Researcher: How does a binder grip a patch of greasy side chains surrounded by acidic ones? That is the problem posed by this site, mostly β-strands, on a DUF1653 domain-containing protein from Robinsoniella.

The target sequence is: MRGLLSREIEQYGFICHCTEKDEMYYLTTGKTTTLYIIGSAEPHDEYEDEEEFYYTFFKEKRWQENAEIETYADHLDLLQMAERVHKYMANRARYVTTLKNMELRKQQKERMRYDK

The starting minibinder, of 71 residues, is: MSEHFEKLKKRVEEFIKKAKDGGDATRAEGYLLLFKLERYLKIAKKNGDKELEKEITELLDELIEVMRKMN

Modeller: All structures and binding effects here are computed predictions, not laboratory measurements. The binder lays its second helix across the strands, with Ala28, Tyr31, Leu32 and Phe35 on the hydrophobic patch, while Arg11, Arg27 and Arg39 pair with target carboxylates. Each step is compared with the template, the best design so far.

Researcher: Can R39K with Y40W be regarded as beneficial?

Modeller: No, it is predicted to be inconsequential. Lys39 keeps the salt bridge to target Glu42 but loses the one to Asp74. Trp40 rests on target Pro43, as tyrosine does.

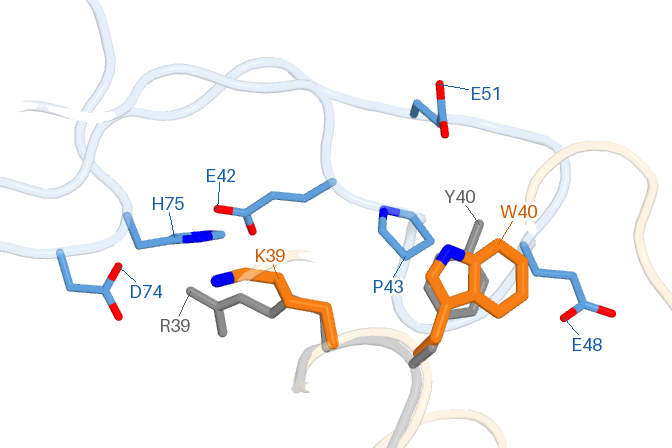
R39K and Y40W near target Glu42, Pro43 and Asp74, with old side chains gray, new ones orange and target residues blue. Throughout, dashed lines are the polar contacts of just the one model drawn; the discussion ignores those that don't recur across predictions.

Researcher: What is R39E with M70Q likely to do to binding?

Modeller: Likely diminish it greatly. The variant finds no reliable placement. Glutamate may be repelled by target Glu42 and Asp74, the arginine's partners, though M70Q could contribute.

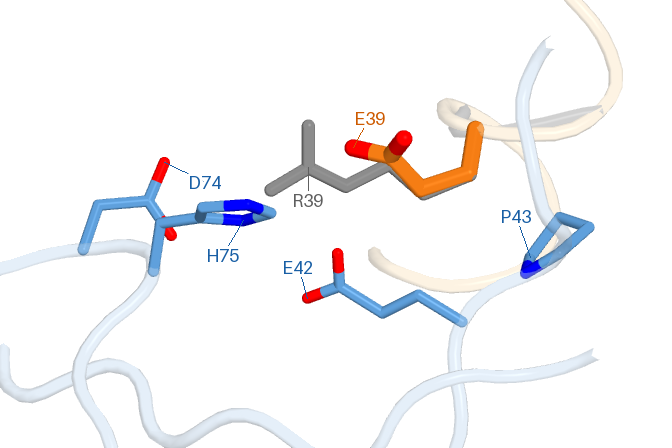
R39E overlaid on the template's pose, near target Glu42 and Asp74.

Researcher: Is the R39K, N71P variant a stronger binder?

Modeller: Yes, it is predicted to be stronger, and becomes the template. Lys39 here bridges both target Glu42 and Asp74. Pro71 makes a backbone hydrogen bond to target Arg62, which asparagine only grazes. Neither substitution can take sole credit.

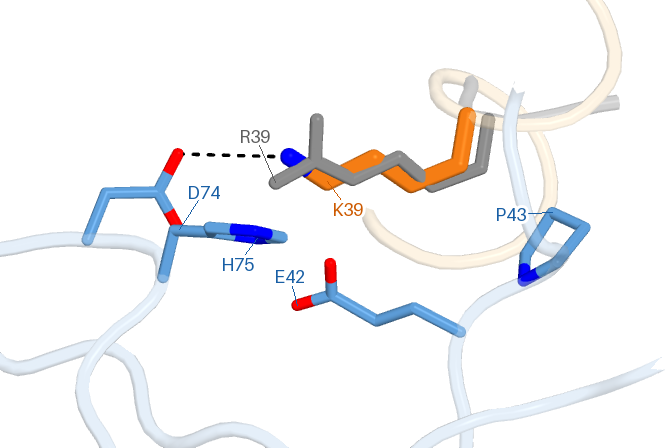
R39K near target Glu42, Pro43 and Asp74.

Researcher: Is T26I with Y40W harmful or helpful to the complex?

Modeller: Harmful, as modelled. Binder position 26 has no lasting contact either way. Trp40 reaches target Glu48 but gives up the tyrosine's hydrogen bond to Glu51. New contacts form around binder Asp24, yet Lys36 and Lys39 lose their bonds to target Ala41 and Asp74.

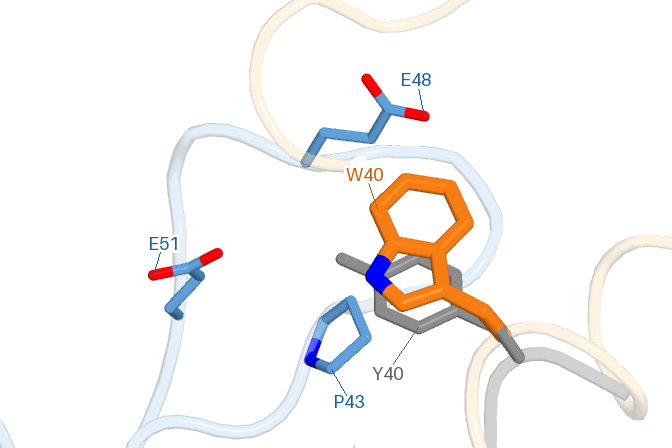
Y40W near target Pro43, Glu48 and Glu51.

Researcher: Compared with the template, does L32F with K46M improve binding?

Modeller: No, predicted binding declines sharply. Phe32 meets the same target residues as leucine, including Met24 and Ile38, and binder position 46 stays peripheral. Binder Ala28 and His4 lose target Met24 and Asp49, so perhaps the ring props the surfaces apart.

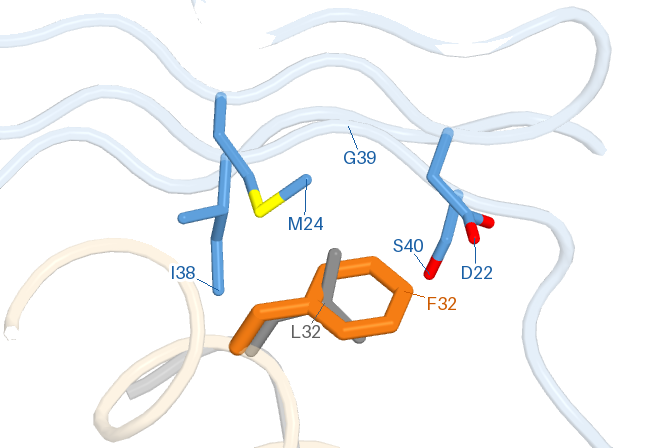
L32F near target Asp22, Met24, Ile38 and Ser40.

Researcher: Can R27D with I43H be considered beneficial?

Modeller: No, it is expected to be detrimental. Arg27 pairs with target Glu60 while lying against Arg62; Asp27 instead pairs with Arg62 and faces the like charge of Glu60. His43 keeps the contact with target Pro43, but binder Met70 loses its backbone bond to Arg62.

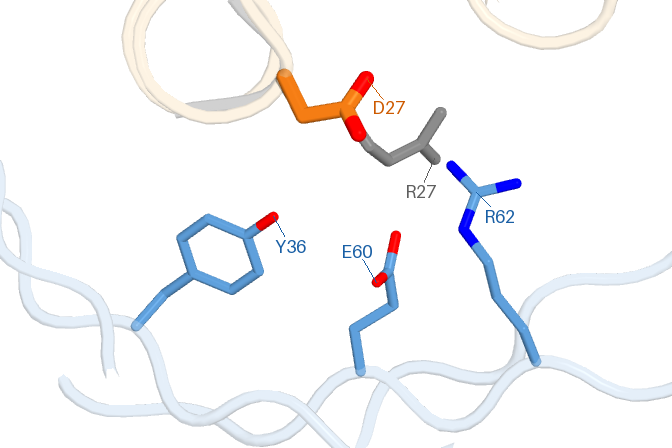
R27D near target Glu60 and Arg62.

Researcher: What is A28L with L32G likely to do?

Modeller: Likely weaken binding severely. Leu28 adds target His17, but Gly32 surrenders nearly all the leucine's packing around target Met24 and Ile38. Glycine may also destabilize the helix.

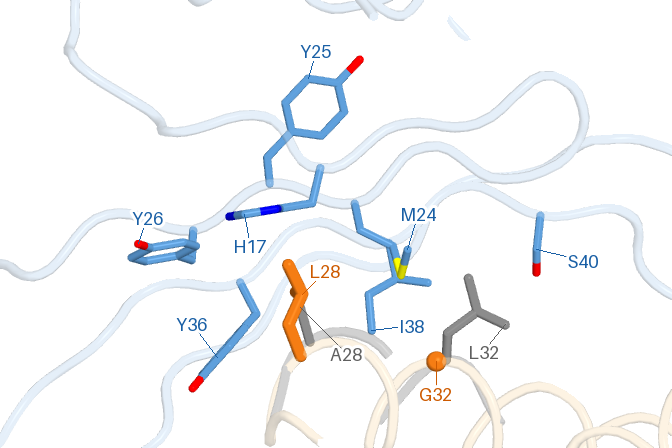
A28L and L32G near target His17, Met24 and Ile38.

Researcher: Does H4F with N47K make a stronger binder?

Modeller: No, it is predicted to bind about as well. Phe4 trades a hydrogen bond to the backbone of target Asp49 for contact with Glu50, and Lys47 gains a salt bridge to target Glu48. Gains and losses may cancel.

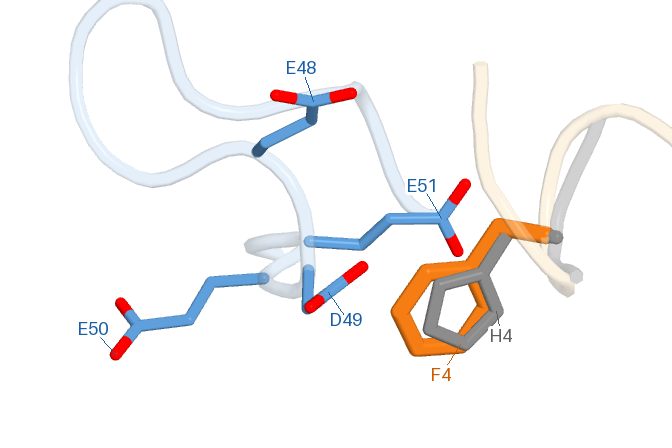
H4F near target Asp49, Glu50 and Glu51.

Researcher: Is F35L with Y40W harmful or helpful?

Modeller: Helpful in the prediction, and both enter the template. Leu35 keeps target Ile38 and Thr56 while releasing Phe58. Trp40 lies against target Pro43 and Glu48, without the Glu51 hydrogen bond, and binder Lys36 gains a salt bridge to target Asp22. Earlier pairs containing Y40W bring no gain, so the benefit may come from Leu35 or the combination.

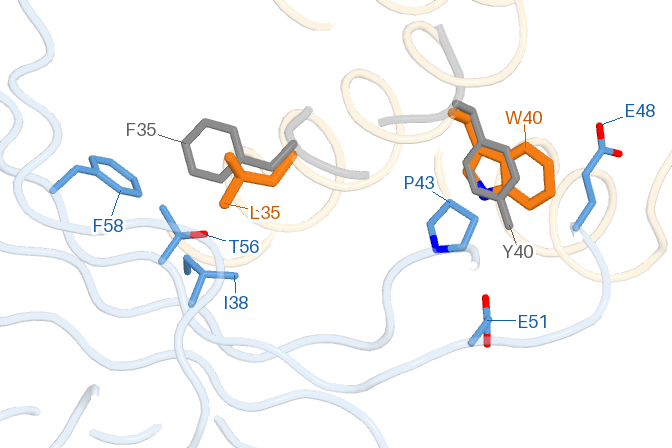
F35L and Y40W near target Ile38, Pro43, Glu48 and Thr56.

Researcher: Against this template, does R27W with K46T improve binding?

Modeller: No, computed binding falls steeply, with no trustworthy arrangement of the complex. Lys46 only brushes target Asp45, so removing the bridge from Arg27 to target Glu60 seems the likelier cause.

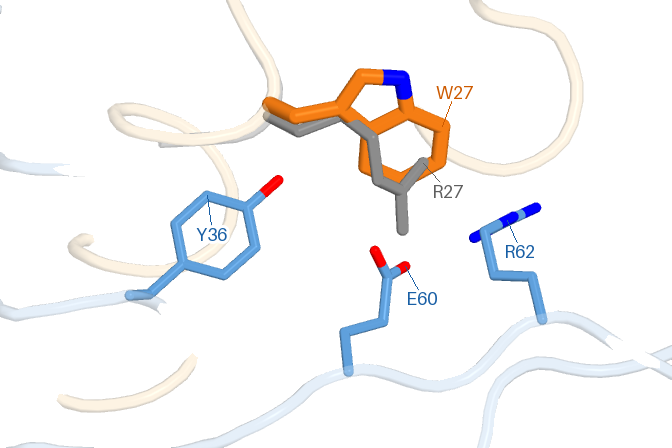
R27W near target Tyr36, Glu60 and Arg62.

Researcher: Can E29Q with L35E be regarded as beneficial?

Modeller: No, it is predicted to be highly detrimental. Gln29 gains contact with target Met24. Glu35 hydrogen-bonds to target Thr56, but replaces hydrophobic packing on Ile38 with a negative charge near Glu42, probably a poor exchange. Binder Lys39 also loses target Asp74.

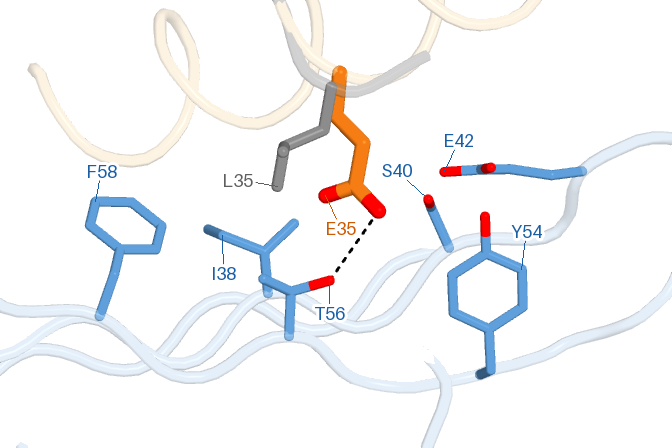
L35E near target Ile38, Glu42 and Thr56.

Researcher: What is A28I with R68K likely to do to binding?

Modeller: Likely nothing. Ile28 extends to target Tyr25 and Tyr26, but binder positions 68, 70 and 71 all lose their backbone bonds to target Arg62, perhaps offsetting the added packing.

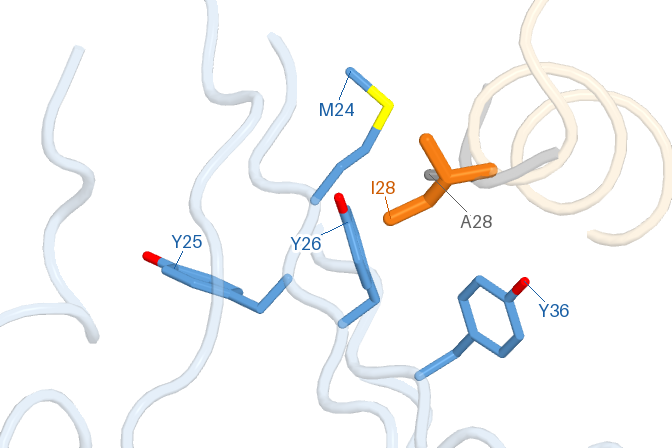
A28I near target Met24, Tyr25, Tyr26 and Tyr36.

Researcher: Is the A28P, L32A variant a stronger binder?

Modeller: No, its modelled binding is about the same. Pro28 adds target Tyr26, while Ala32 retains only target Met24. Leucine is thus dispensable in this pairing, possibly because proline compensates and alanine supports a helix better than glycine.

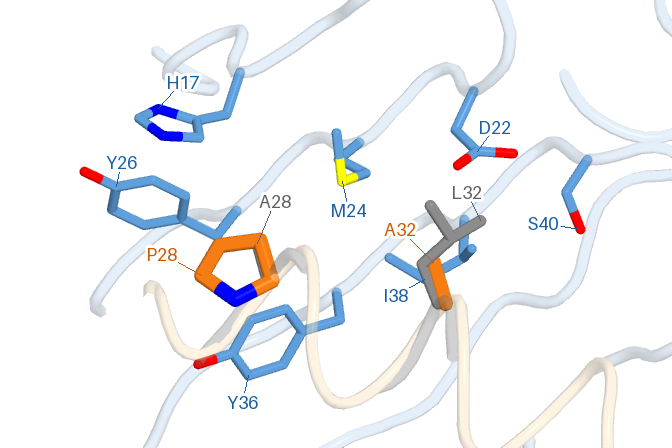
A28P and L32A near target Met24, Tyr26 and Ile38.

Researcher: Is R11K with Y31W harmful or helpful?

Modeller: Harmful, by prediction. The shorter Lys11 loses the salt bridge to target Asp22. Trp31 still covers target Tyr36, Phe58 and Ile69, but lacks the tyrosine's hydrogen bond to Glu60. Either loss could matter.

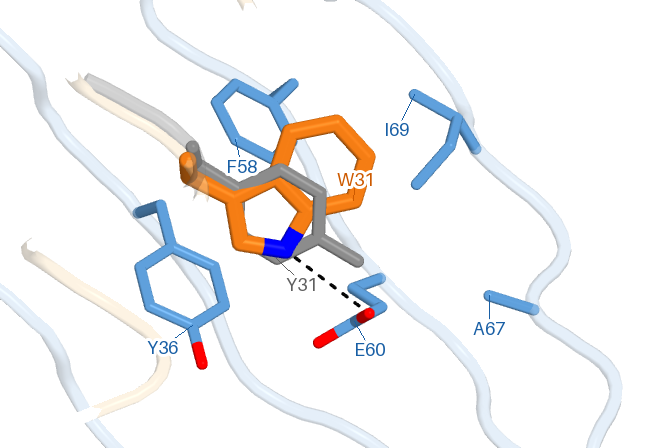
Y31W near target Tyr36, Phe58, Glu60 and Ile69.

Researcher: Compared with the template, does R11Q with A28L improve binding?

Modeller: No, expected binding declines. Gln11 lets go of target Asp22, while Leu28 adds target His17 and Tyr26. The binder shifts, and its Lys39 exchanges the bridge to target Asp74 for a hydrogen bond to Ser40.

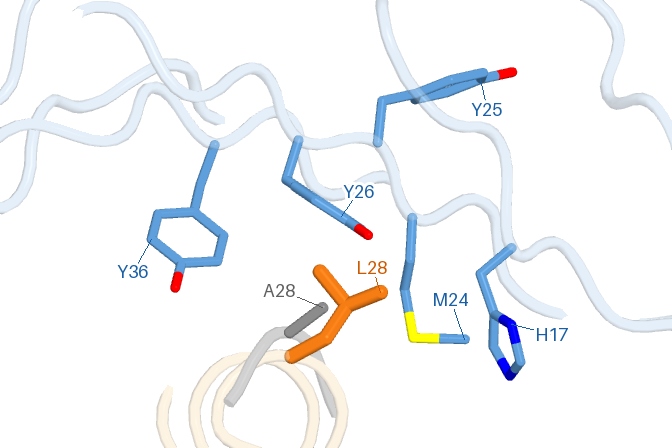
A28L near target His17, Met24, Tyr26 and Tyr36.

Researcher: Can R11K with R68E be considered beneficial?

Modeller: No, it is computed to be detrimental. Lys11 again fails to hold target Asp22, Glu68 loses the backbone bond to target Arg62, and binder Lys39 parts from target Asp74.

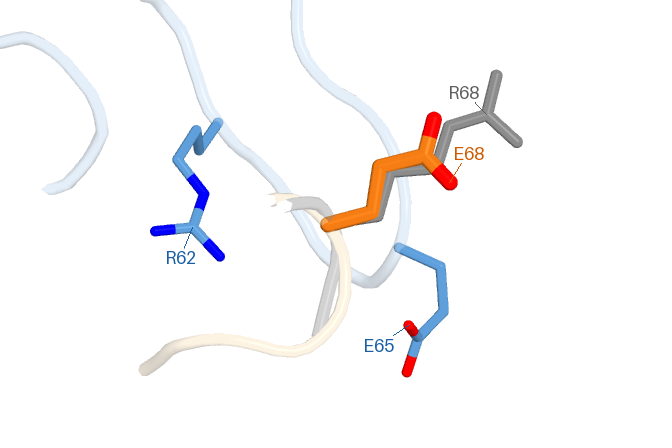
R68E near target Arg62 and Glu65.

Researcher: Which design is best overall?

Modeller: The one carrying F35L, R39K, Y40W and N71P. It is predicted to bind better than the start, with a confidently modelled interface.

Its sequence is: MSEHFEKLKKRVEEFIKKAKDGGDATRAEGYLLLLKLEKWLKIAKKNGDKELEKEITELLDELIEVMRKMP

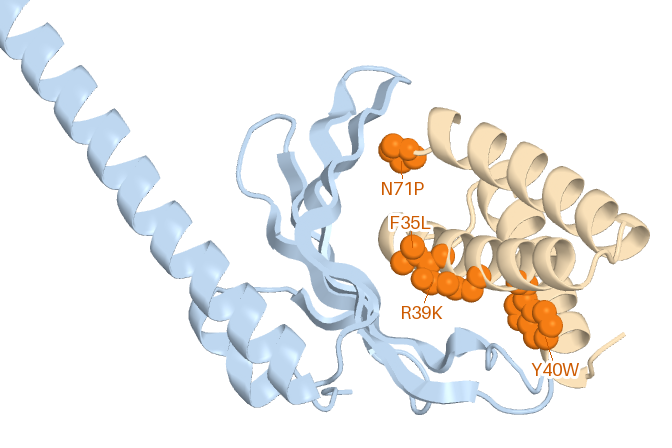
The final complex, with the target pale blue, the binder pale orange and the substituted side chains as orange spheres.

Researcher: What does this target want from a binder?

Modeller: The predictions favor a helix with a compact hydrophobic face. Binder Tyr31 covers the aromatic patch and hydrogen-bonds to target Glu60, while Leu32 and Leu35 cover target Ile38. Binder Ala28 suffices, and Trp40 suits target Pro43 when accompanied by Leu35.

Around that face, they favor positive side chains: Arg11 and Lys36 for target Asp22, Arg27 for target Glu60, and Lys39 near target Glu42 and Asp74. The backbone of the binder's tail holds target Arg62.

They disfavor acids at binder positions 27, 35, 39 and 68, tryptophan at 27 or 31, phenylalanine or glycine at 32, and replacing Arg11. Because the substitutions come in pairs, each of these preferences remains an inference.